Client: My target is the UPF0102 protein RVIR1_12640, from Pseudomonadota. Its sequence is: MALISKNLGKQAEDFAYRYLKAQGLCLITRNYACRLGEIDLIMQDKEMLVFVEVRYRQQHRFGHSLETVDAYKQTKLIKTAEYYLQSNPRFAEIPCRFDVLGISAGKPSSLLQKLRPSQHYPAQVEWLKNAFSR

My starting design, a 75-residue minibinder, is: PSPAFRRRVDRVERLASMLKRELEKRETPLAAYLIFMLEFLMNDLEELRHNADDEKLDEVEQDAKFIRTIVRMTQ

The predicted pose of the binder on its target:
């Protein structure tokens, strides 16, 4: 359903922000948009500017999903980031990268069964740093 | 759904919301995971308001209580 699907996308972006913040990244802006496209998260990792694409997917499909941001989407993200840098000269000399954060989750009951002390967290996060470039 | 069923859904939703508010005060990867899972449970609870399912509600309530145990153990 459209409302449920929209809430899940927002929930995935909120998780991505909380996760990356907990990993030490600082927020610059969320949901940056211009006429060329949109960027989910713009963050800073020490002295590096990080443009983040958030992907939410069904659990069993995504062994390779981080590498499937298609060329059209990559081109739009790069153009949008270039526009952001031109509009924010203070970042012009800062190195930057493009990251993809893939988020997979199953049903809550099966995910929670994996929270036992000897197991990984049930929500899988695949954080591909430098996922693509020019 | 019956009034009794709806009261159970409301009770579980209040527990999930309280846990989420507590976890939002924490800046850890575990807290991020648990908040995300609580949001899944809240989506399930919204579905249950329209489609009563005692087994599914039992599962959601059990999951919320398990998260409560984790929150208490990590405080």

What is the site like?

Consultant: It combines helices, strands and loops, with nonpolar target residues such as Phe15, Ile103 and Leu112, and polar ones such as Gln11 and Arg18. All structures and binding outcomes here are computed predictions, not measurements. Each step alters the best design so far, the parent, and only improvements carry forward.

Client: Binder Phe36, on helix 2, rests against target Gln11, Ala12, Phe15, Tyr56 and Ile103, while Ile67, on helix 3, grazes target Leu112. Does F36T+I67D strengthen or weaken the complex?

Consultant: It is predicted to weaken it greatly. No reliable binding arrangement emerges. Threonine probably underfills the ring's space, and aspartate may put a charge in nonpolar surroundings.

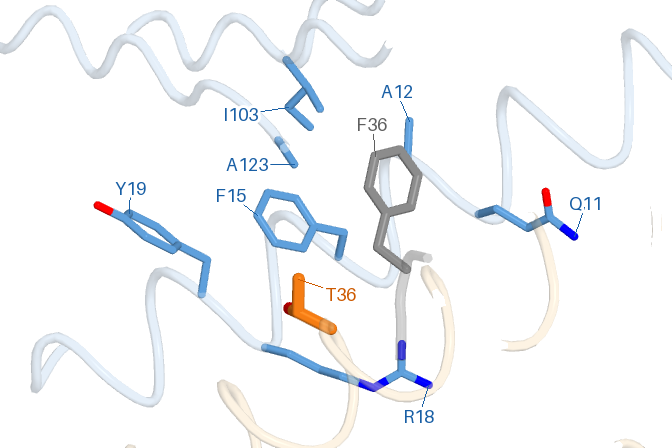
F36T is overlaid on the parent's pose, old side chain gray and new orange, with target residues including Phe15 and Ile103 in blue. Throughout, dashed lines are the polar contacts of just the one model drawn; the discussion ignores those that don't recur across predictions.

Client: On binder helix 2, Leu34 has no lasting target contact and Glu47 brushes target Ile4. Comment on whether L34F+E47L favours or disfavours binding.

Consultant: It disfavours predicted binding. The binder's placement becomes uncertain, and those sparse contacts don't explain why.

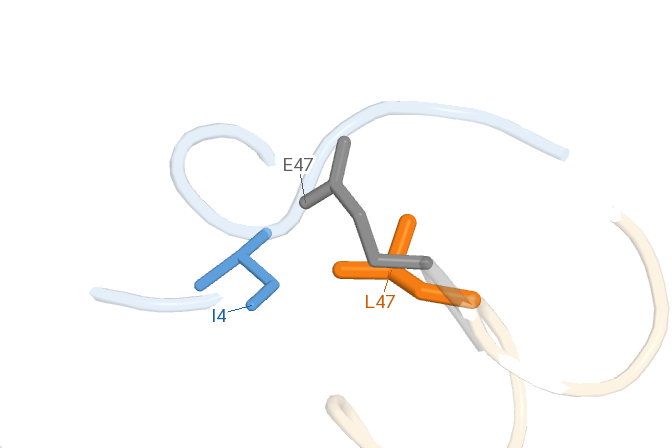
E47L is shown beside target Ile4.

Client: Binder loop residue Glu27 forms a salt bridge with target Lys21. If E27I+F36W, which also replaces the ring against target Phe15, were the only difference from the parent, would binding remain the same?

Consultant: No, it is expected to decrease, with no dependable pose. Isoleucine cannot keep the salt bridge, and tryptophan may be too bulky.

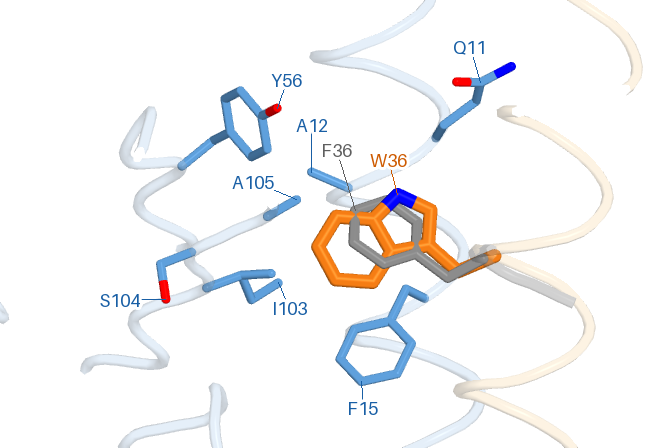
F36W is shown among target Phe15, Tyr56 and Ile103.

Client: Binder Tyr33 touches target Phe15, Tyr19, Tyr121, Ala123 and Val125. Binder Glu39 pairs with target Arg18, near Gln11 and Asp14. Is Y33W+E39R something I'd regret ordering, binding-wise?

Consultant: Probably; predicted binding gets far worse, and the pose is unresolved. Arginine could repel target Arg18, while tryptophan may crowd the tyrosine's site.

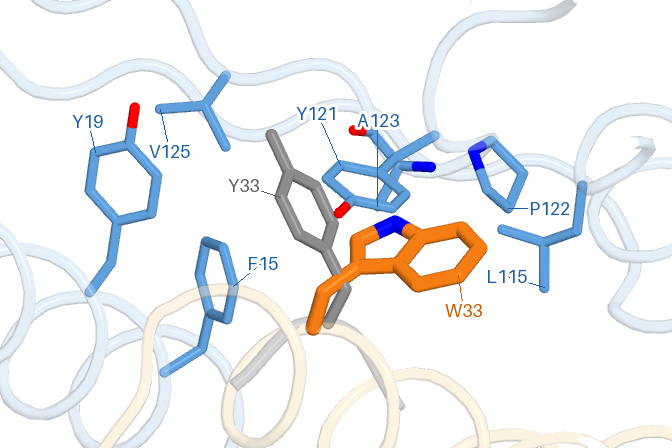
Y33W is overlaid on the parent's pose near target Phe15, Tyr19 and Tyr121.

Client: Binder Met37 contacts target Leu112 and Pro122, and Phe66, on helix 3, contacts target Leu112 and Leu115. Does M37Q+F66A strengthen or weaken the complex?

Consultant: It strengthens the modelled complex greatly, and this becomes the parent. Gln37 hydrogen-bonds to the backbone of target Gly106, and Ala66 meets target Pro108. The binder shifts: its Tyr33 leaves target Tyr19, reaches Ile103 and Leu111, and hydrogen-bonds to the Ser104 backbone. Binder Glu24 and Glu27 lose their salt bridges to target Arg18 and Lys21.

Removing a bulky ring and adding an amide may let the binder settle where it can satisfy the target's backbone groups, though neither change can be credited alone.

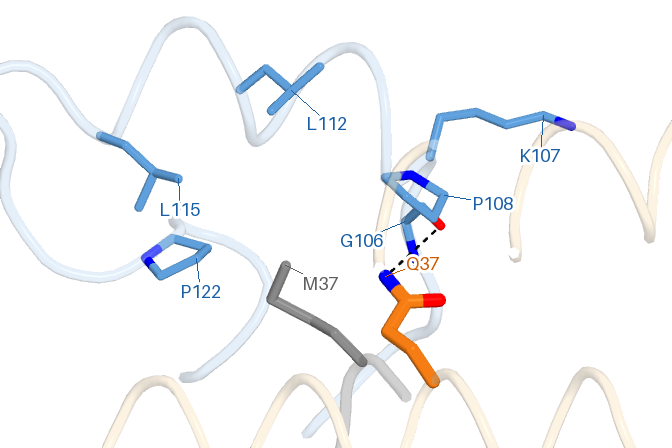
M37Q is shown with target Gly106, Pro108, Leu112 and Pro122.

Client: With binder Gln37 bonded to target Gly106, and binder Thr69 against target Leu112, does Q37R+T69I favour or disfavour binding?

Consultant: It strongly disfavours computed binding. Arg37 keeps the backbone bond and touches target Ala105 and Pro108, while Ile69 still meets target Leu112. The contacts don't explain the loss, though confining arginine's charge could be costly.

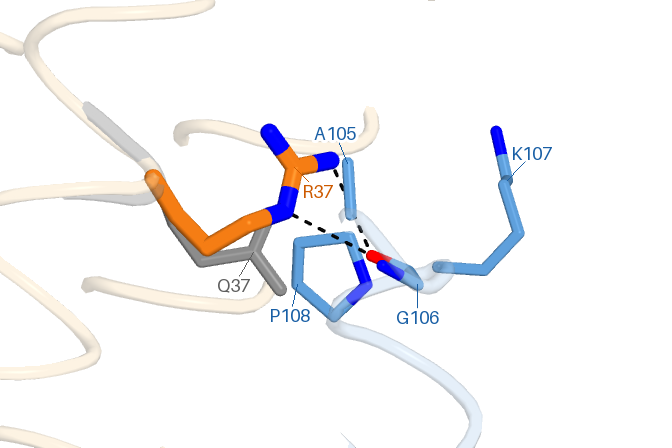
Q37R is shown beside target Ala105 through Pro108.

Client: Binder Phe36 still sits against target Phe15 and Ile103, and binder Ile67 now meets target Pro108. Would binding remain the same with F36S+I67F?

Consultant: No, it is predicted to fall sharply, without a trustworthy pose. Serine probably leaves a cavity, and phenylalanine may crowd helix 3 against the target.

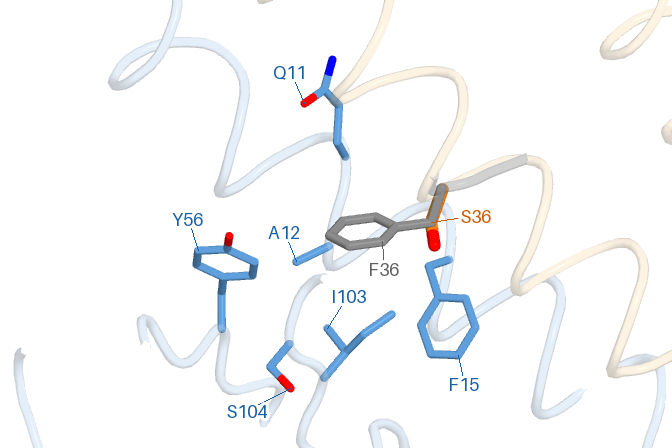
F36S is overlaid on the parent's pose among target Phe15, Tyr56 and Ile103.

Client: Binder Pro29 touches target Tyr19, Ala22 and Tyr121, and binder Ala66 touches target Pro108. Would I regret ordering P29F+A66Y?

Consultant: Probably; expected binding gets much worse. No clear placement results, perhaps because large rings replace compact residues where the proteins approach closely.

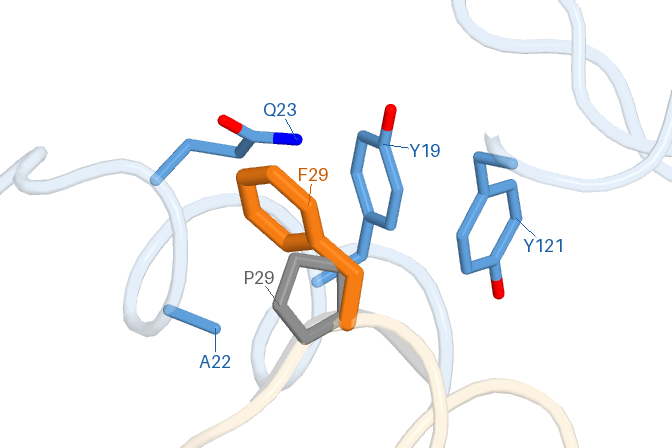
P29F is overlaid on the parent's pose near target Tyr19, Ala22 and Tyr121.

Client: Binder Asp63 forms a salt bridge with target Lys107 and touches Pro108, while binder Phe36 fills the pocket by target Phe15. Does F36I+D63F strengthen or weaken the complex?

Consultant: It weakens it greatly in the prediction, leaving the geometry uncertain. The charge pair is removed, and branched isoleucine probably cannot stand in for a flat ring.

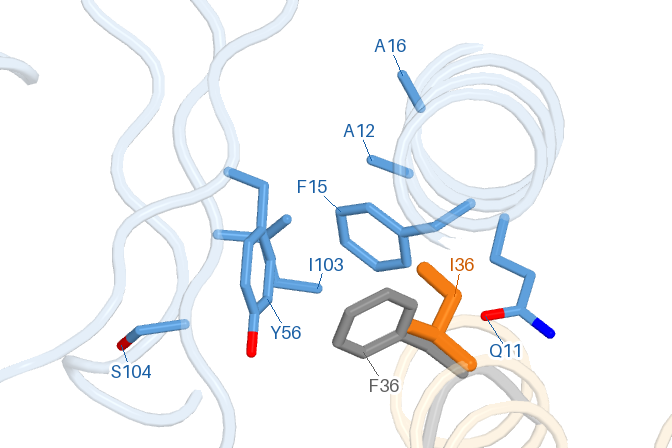
F36I is overlaid on the parent's pose beside target Ala12, Phe15 and Ile103.

Client: Binder Asn43 hydrogen-bonds to target Gln11, and binder Ile70 nestles among target Leu111, Leu112 and Leu115. Comment on whether N43Y+I70W favours binding.

Consultant: It heavily disfavours predicted binding. Tyr43 only skims target Ser5, and Trp70 loses target Leu111. Target Lys107 switches from binder Asp63 to Glu59, and binder Tyr33 and Ala66 lose target Ile103 and Pro108, respectively. The larger rings seem to disturb the fit while sacrificing the Gln11 bond.

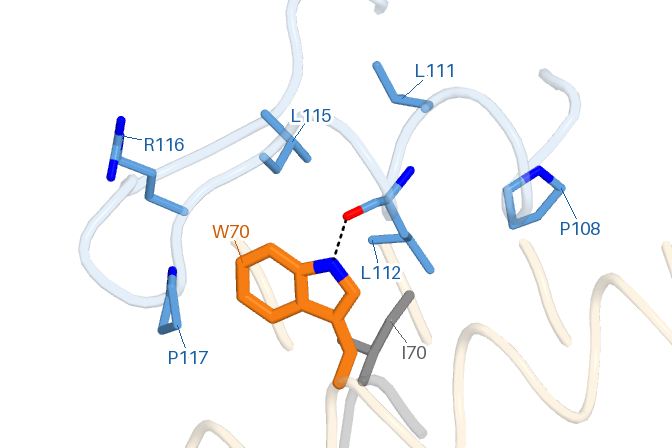
I70W is shown with target Leu111, Leu112 and Leu115.

Client: Binder Phe36 and Glu39 both touch target Gln11, and Glu39 pairs with target Arg18. If F36W+E39S were the only difference, would binding stay the same?

Consultant: No, modelled binding drops steeply, with no settled pose. Tryptophan again may not fit, and serine gives up the salt bridge.

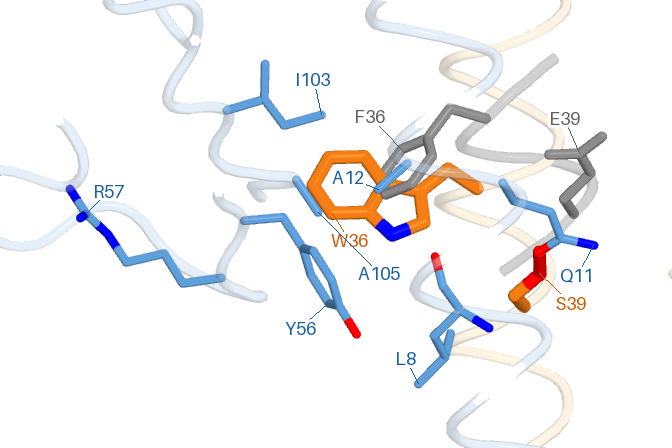
F36W+E39S is shown near target Leu8, Gln11 and Tyr56.

Client: Binder Pro29 lies against target Tyr19. Binder Tyr33 contacts target Phe15, Ile103 and Leu111, among others, and bonds to the Ser104 and Gly106 backbone. Is P29R+Y33E an order I'd regret?

Consultant: Probably; computed binding gets far worse, and placement is unreliable. Glutamate would likely bury a charge where the ring was, and arginine may not suit proline's compact spot.

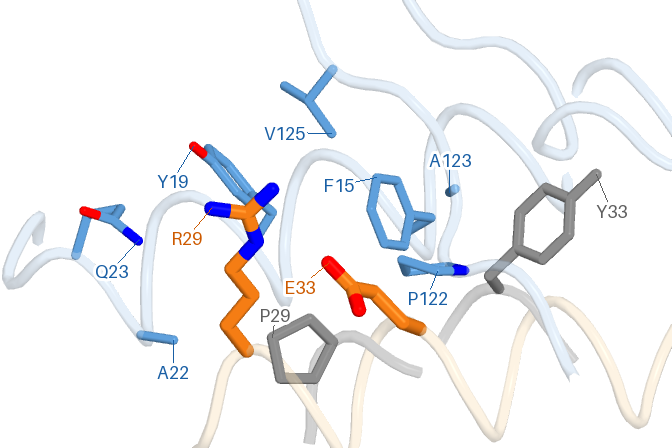
P29R+Y33E is shown with target Phe15, Tyr19 and Ala22.

Client: At those same contacts, does P29N+Y33S strengthen or weaken the complex?

Consultant: It is expected to weaken it severely, again without a clear pose. These replacements are neutral, so lost packing may underlie both results. Serine has a hydroxyl but lacks tyrosine's reach.

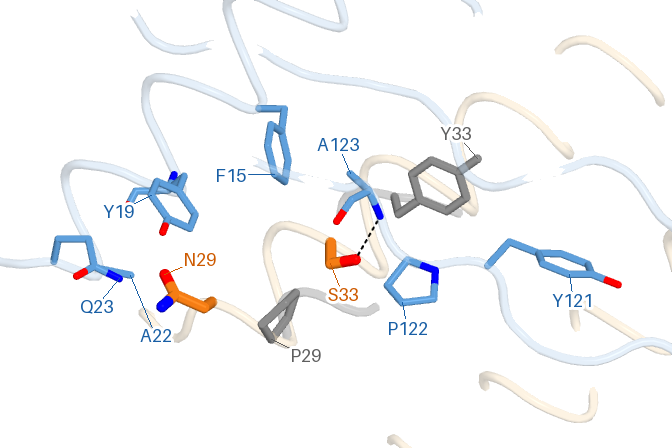
P29N+Y33S is shown with target Phe15, Tyr19 and Tyr121.

Client: Binder Glu39 and Asp63 pair with target Arg18 and Lys107. Does E39Y+D63Y favour or disfavour binding?

Consultant: It strongly disfavours modelled binding. No convincing arrangement appears, plausibly because neutral rings cannot replace acids facing positive charges.

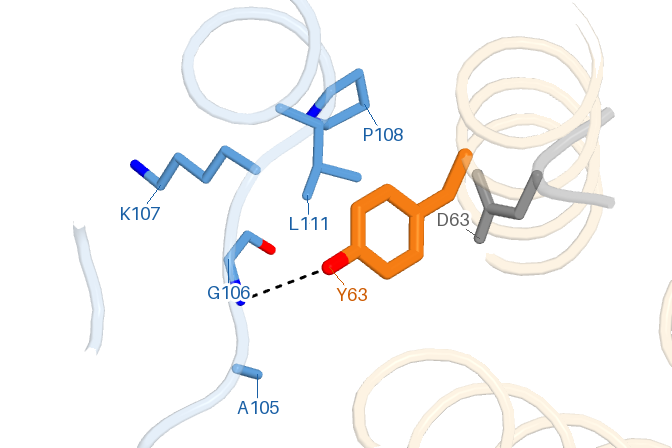
D63Y is shown near target Lys107 and Pro108.

Client: Binder Arg7, on helix 1, makes no persistent target contact, while binder Phe40 touches target Leu8, Tyr56 and Ala105. With only R7E+F40V, would binding remain the same?

Consultant: No, it is predicted to increase, making this the parent. Glu7 has no stable target contact either, and Val40 just brushes target Leu8, so the contacts don't explain the gain. Valine may relieve crowding, or glutamate may improve the charge balance; this step cannot separate them.

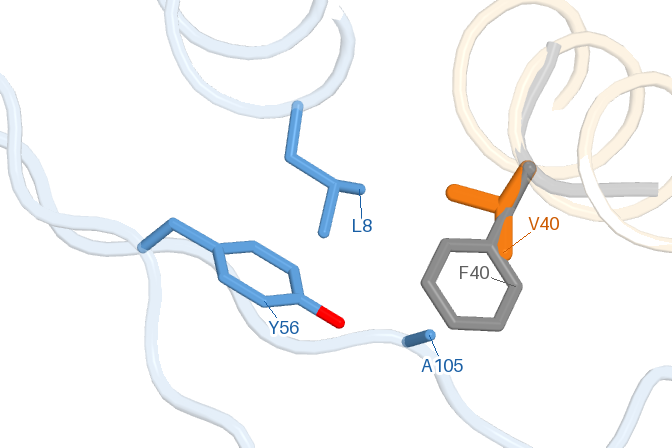
F40V is shown with target Leu8, Tyr56 and Ala105.

Client: On binder helix 3, Glu55 has no regular target partner and Thr69 touches target Leu112. Would I regret ordering E55A+T69I?

Consultant: Not really; predicted binding is about unchanged, so the parent stays. Ile69 keeps target Leu112, binder Met73 loses it, and binder Pro29 and Gln37 gain some packing. Isoleucine seems tolerated, which suggests Q37R drove the earlier Q37R+T69I loss.

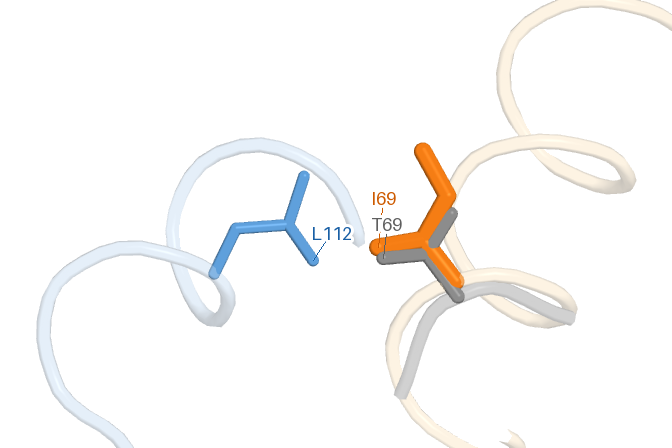
T69I is shown beside target Leu112.

Client: Binder Ala32 sits against target Phe15, Arg18 and Tyr19, and binder Asn43 bonds to target Gln11. Does A32Y+N43F strengthen or weaken the complex?

Consultant: It weakens the computed complex greatly. Tyr32 loses target Tyr19, and Phe43 touches target Ile4, Asn7 and Gln11 without the hydrogen bond. Binder Pro29 and Ile35 lose target Ala22 and Arg18, suggesting that the added bulk pries the helices apart.

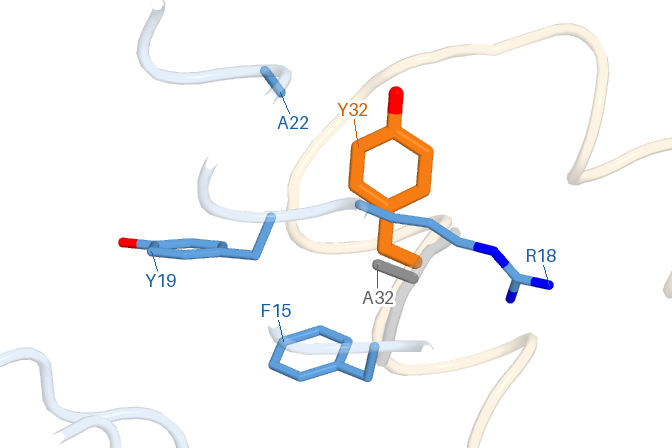
A32Y is shown with target Phe15, Arg18 and Tyr19.

Client: Take binder Phe36, in its pocket, and Asn43, bonded to target Gln11. Comment on whether F36I+N43I favours binding.

Consultant: It sharply disfavours predicted binding, and the pose is doubtful. Isoleucine supplies neither an aromatic face nor an amide, so being hydrophobic appears insufficient.

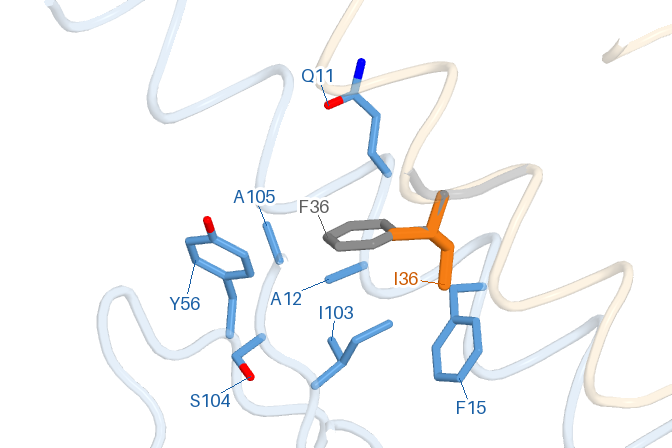
F36I is overlaid on the parent's pose near target Gln11, Phe15 and Tyr56.

Client: With binder Ala32 against target Phe15 and binder Asn43 reaching target Gln11, would A32E+N43S leave binding the same?

Consultant: No, it is expected to decrease greatly, with no reliable placement. Glutamate probably forces charge into a tight space, and serine may be too short to keep the bond.

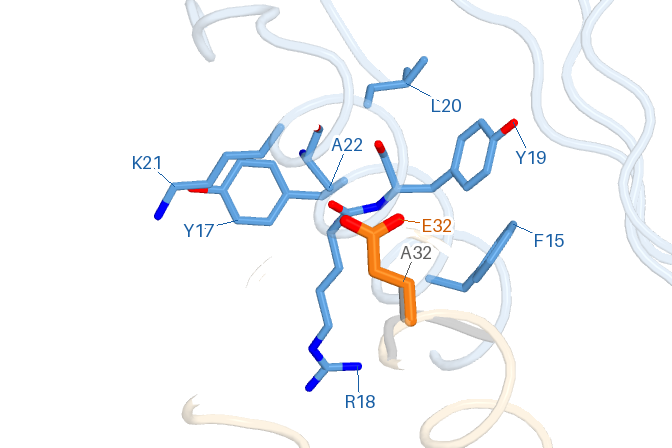
A32E is overlaid on the parent's pose beside target Phe15, Arg18 and Tyr19.

Client: Which design comes out best?

Consultant: The one carrying R7E+M37Q+F40V+F66A, with a confidently modelled interface and far better predicted binding than the start: PSPAFRERVDRVERLASMLKRELEKRETPLAAYLIFQLEVLMNDLEELRHNADDEKLDEVEQDAKAIRTIVRMTQ

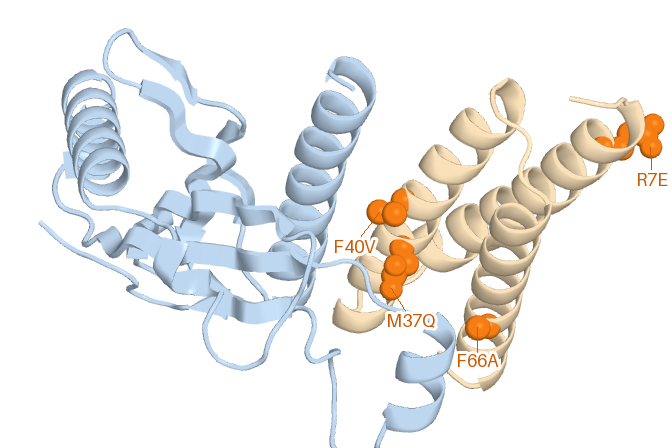
The final complex is shown with the target pale blue, the binder pale orange and side chains that differ from the start as orange spheres.

Client: What does this target want from a binder?

Consultant: The predictions favour a helix 2 built around Phe36, against target Phe15, Tyr56 and Ile103, and Tyr33, which combines ring packing with backbone hydrogen bonds. Around them, they favour compact Pro29 and Ala32, amides at 37 and 43 for target Gly106 and Gln11, and acids at 39 and 63 for target Arg18 and Lys107. On helix 3, small Ala66 suits target Pro108, and Ile70 suits the target's leucine patch. Binder position 40 needs no ring.

They argue against replacing Phe36 or Tyr33, removing those acids, or putting large rings at binder positions 29, 32, 43, 66 and 70. Because the changes come in pairs, each single-position preference remains an inference.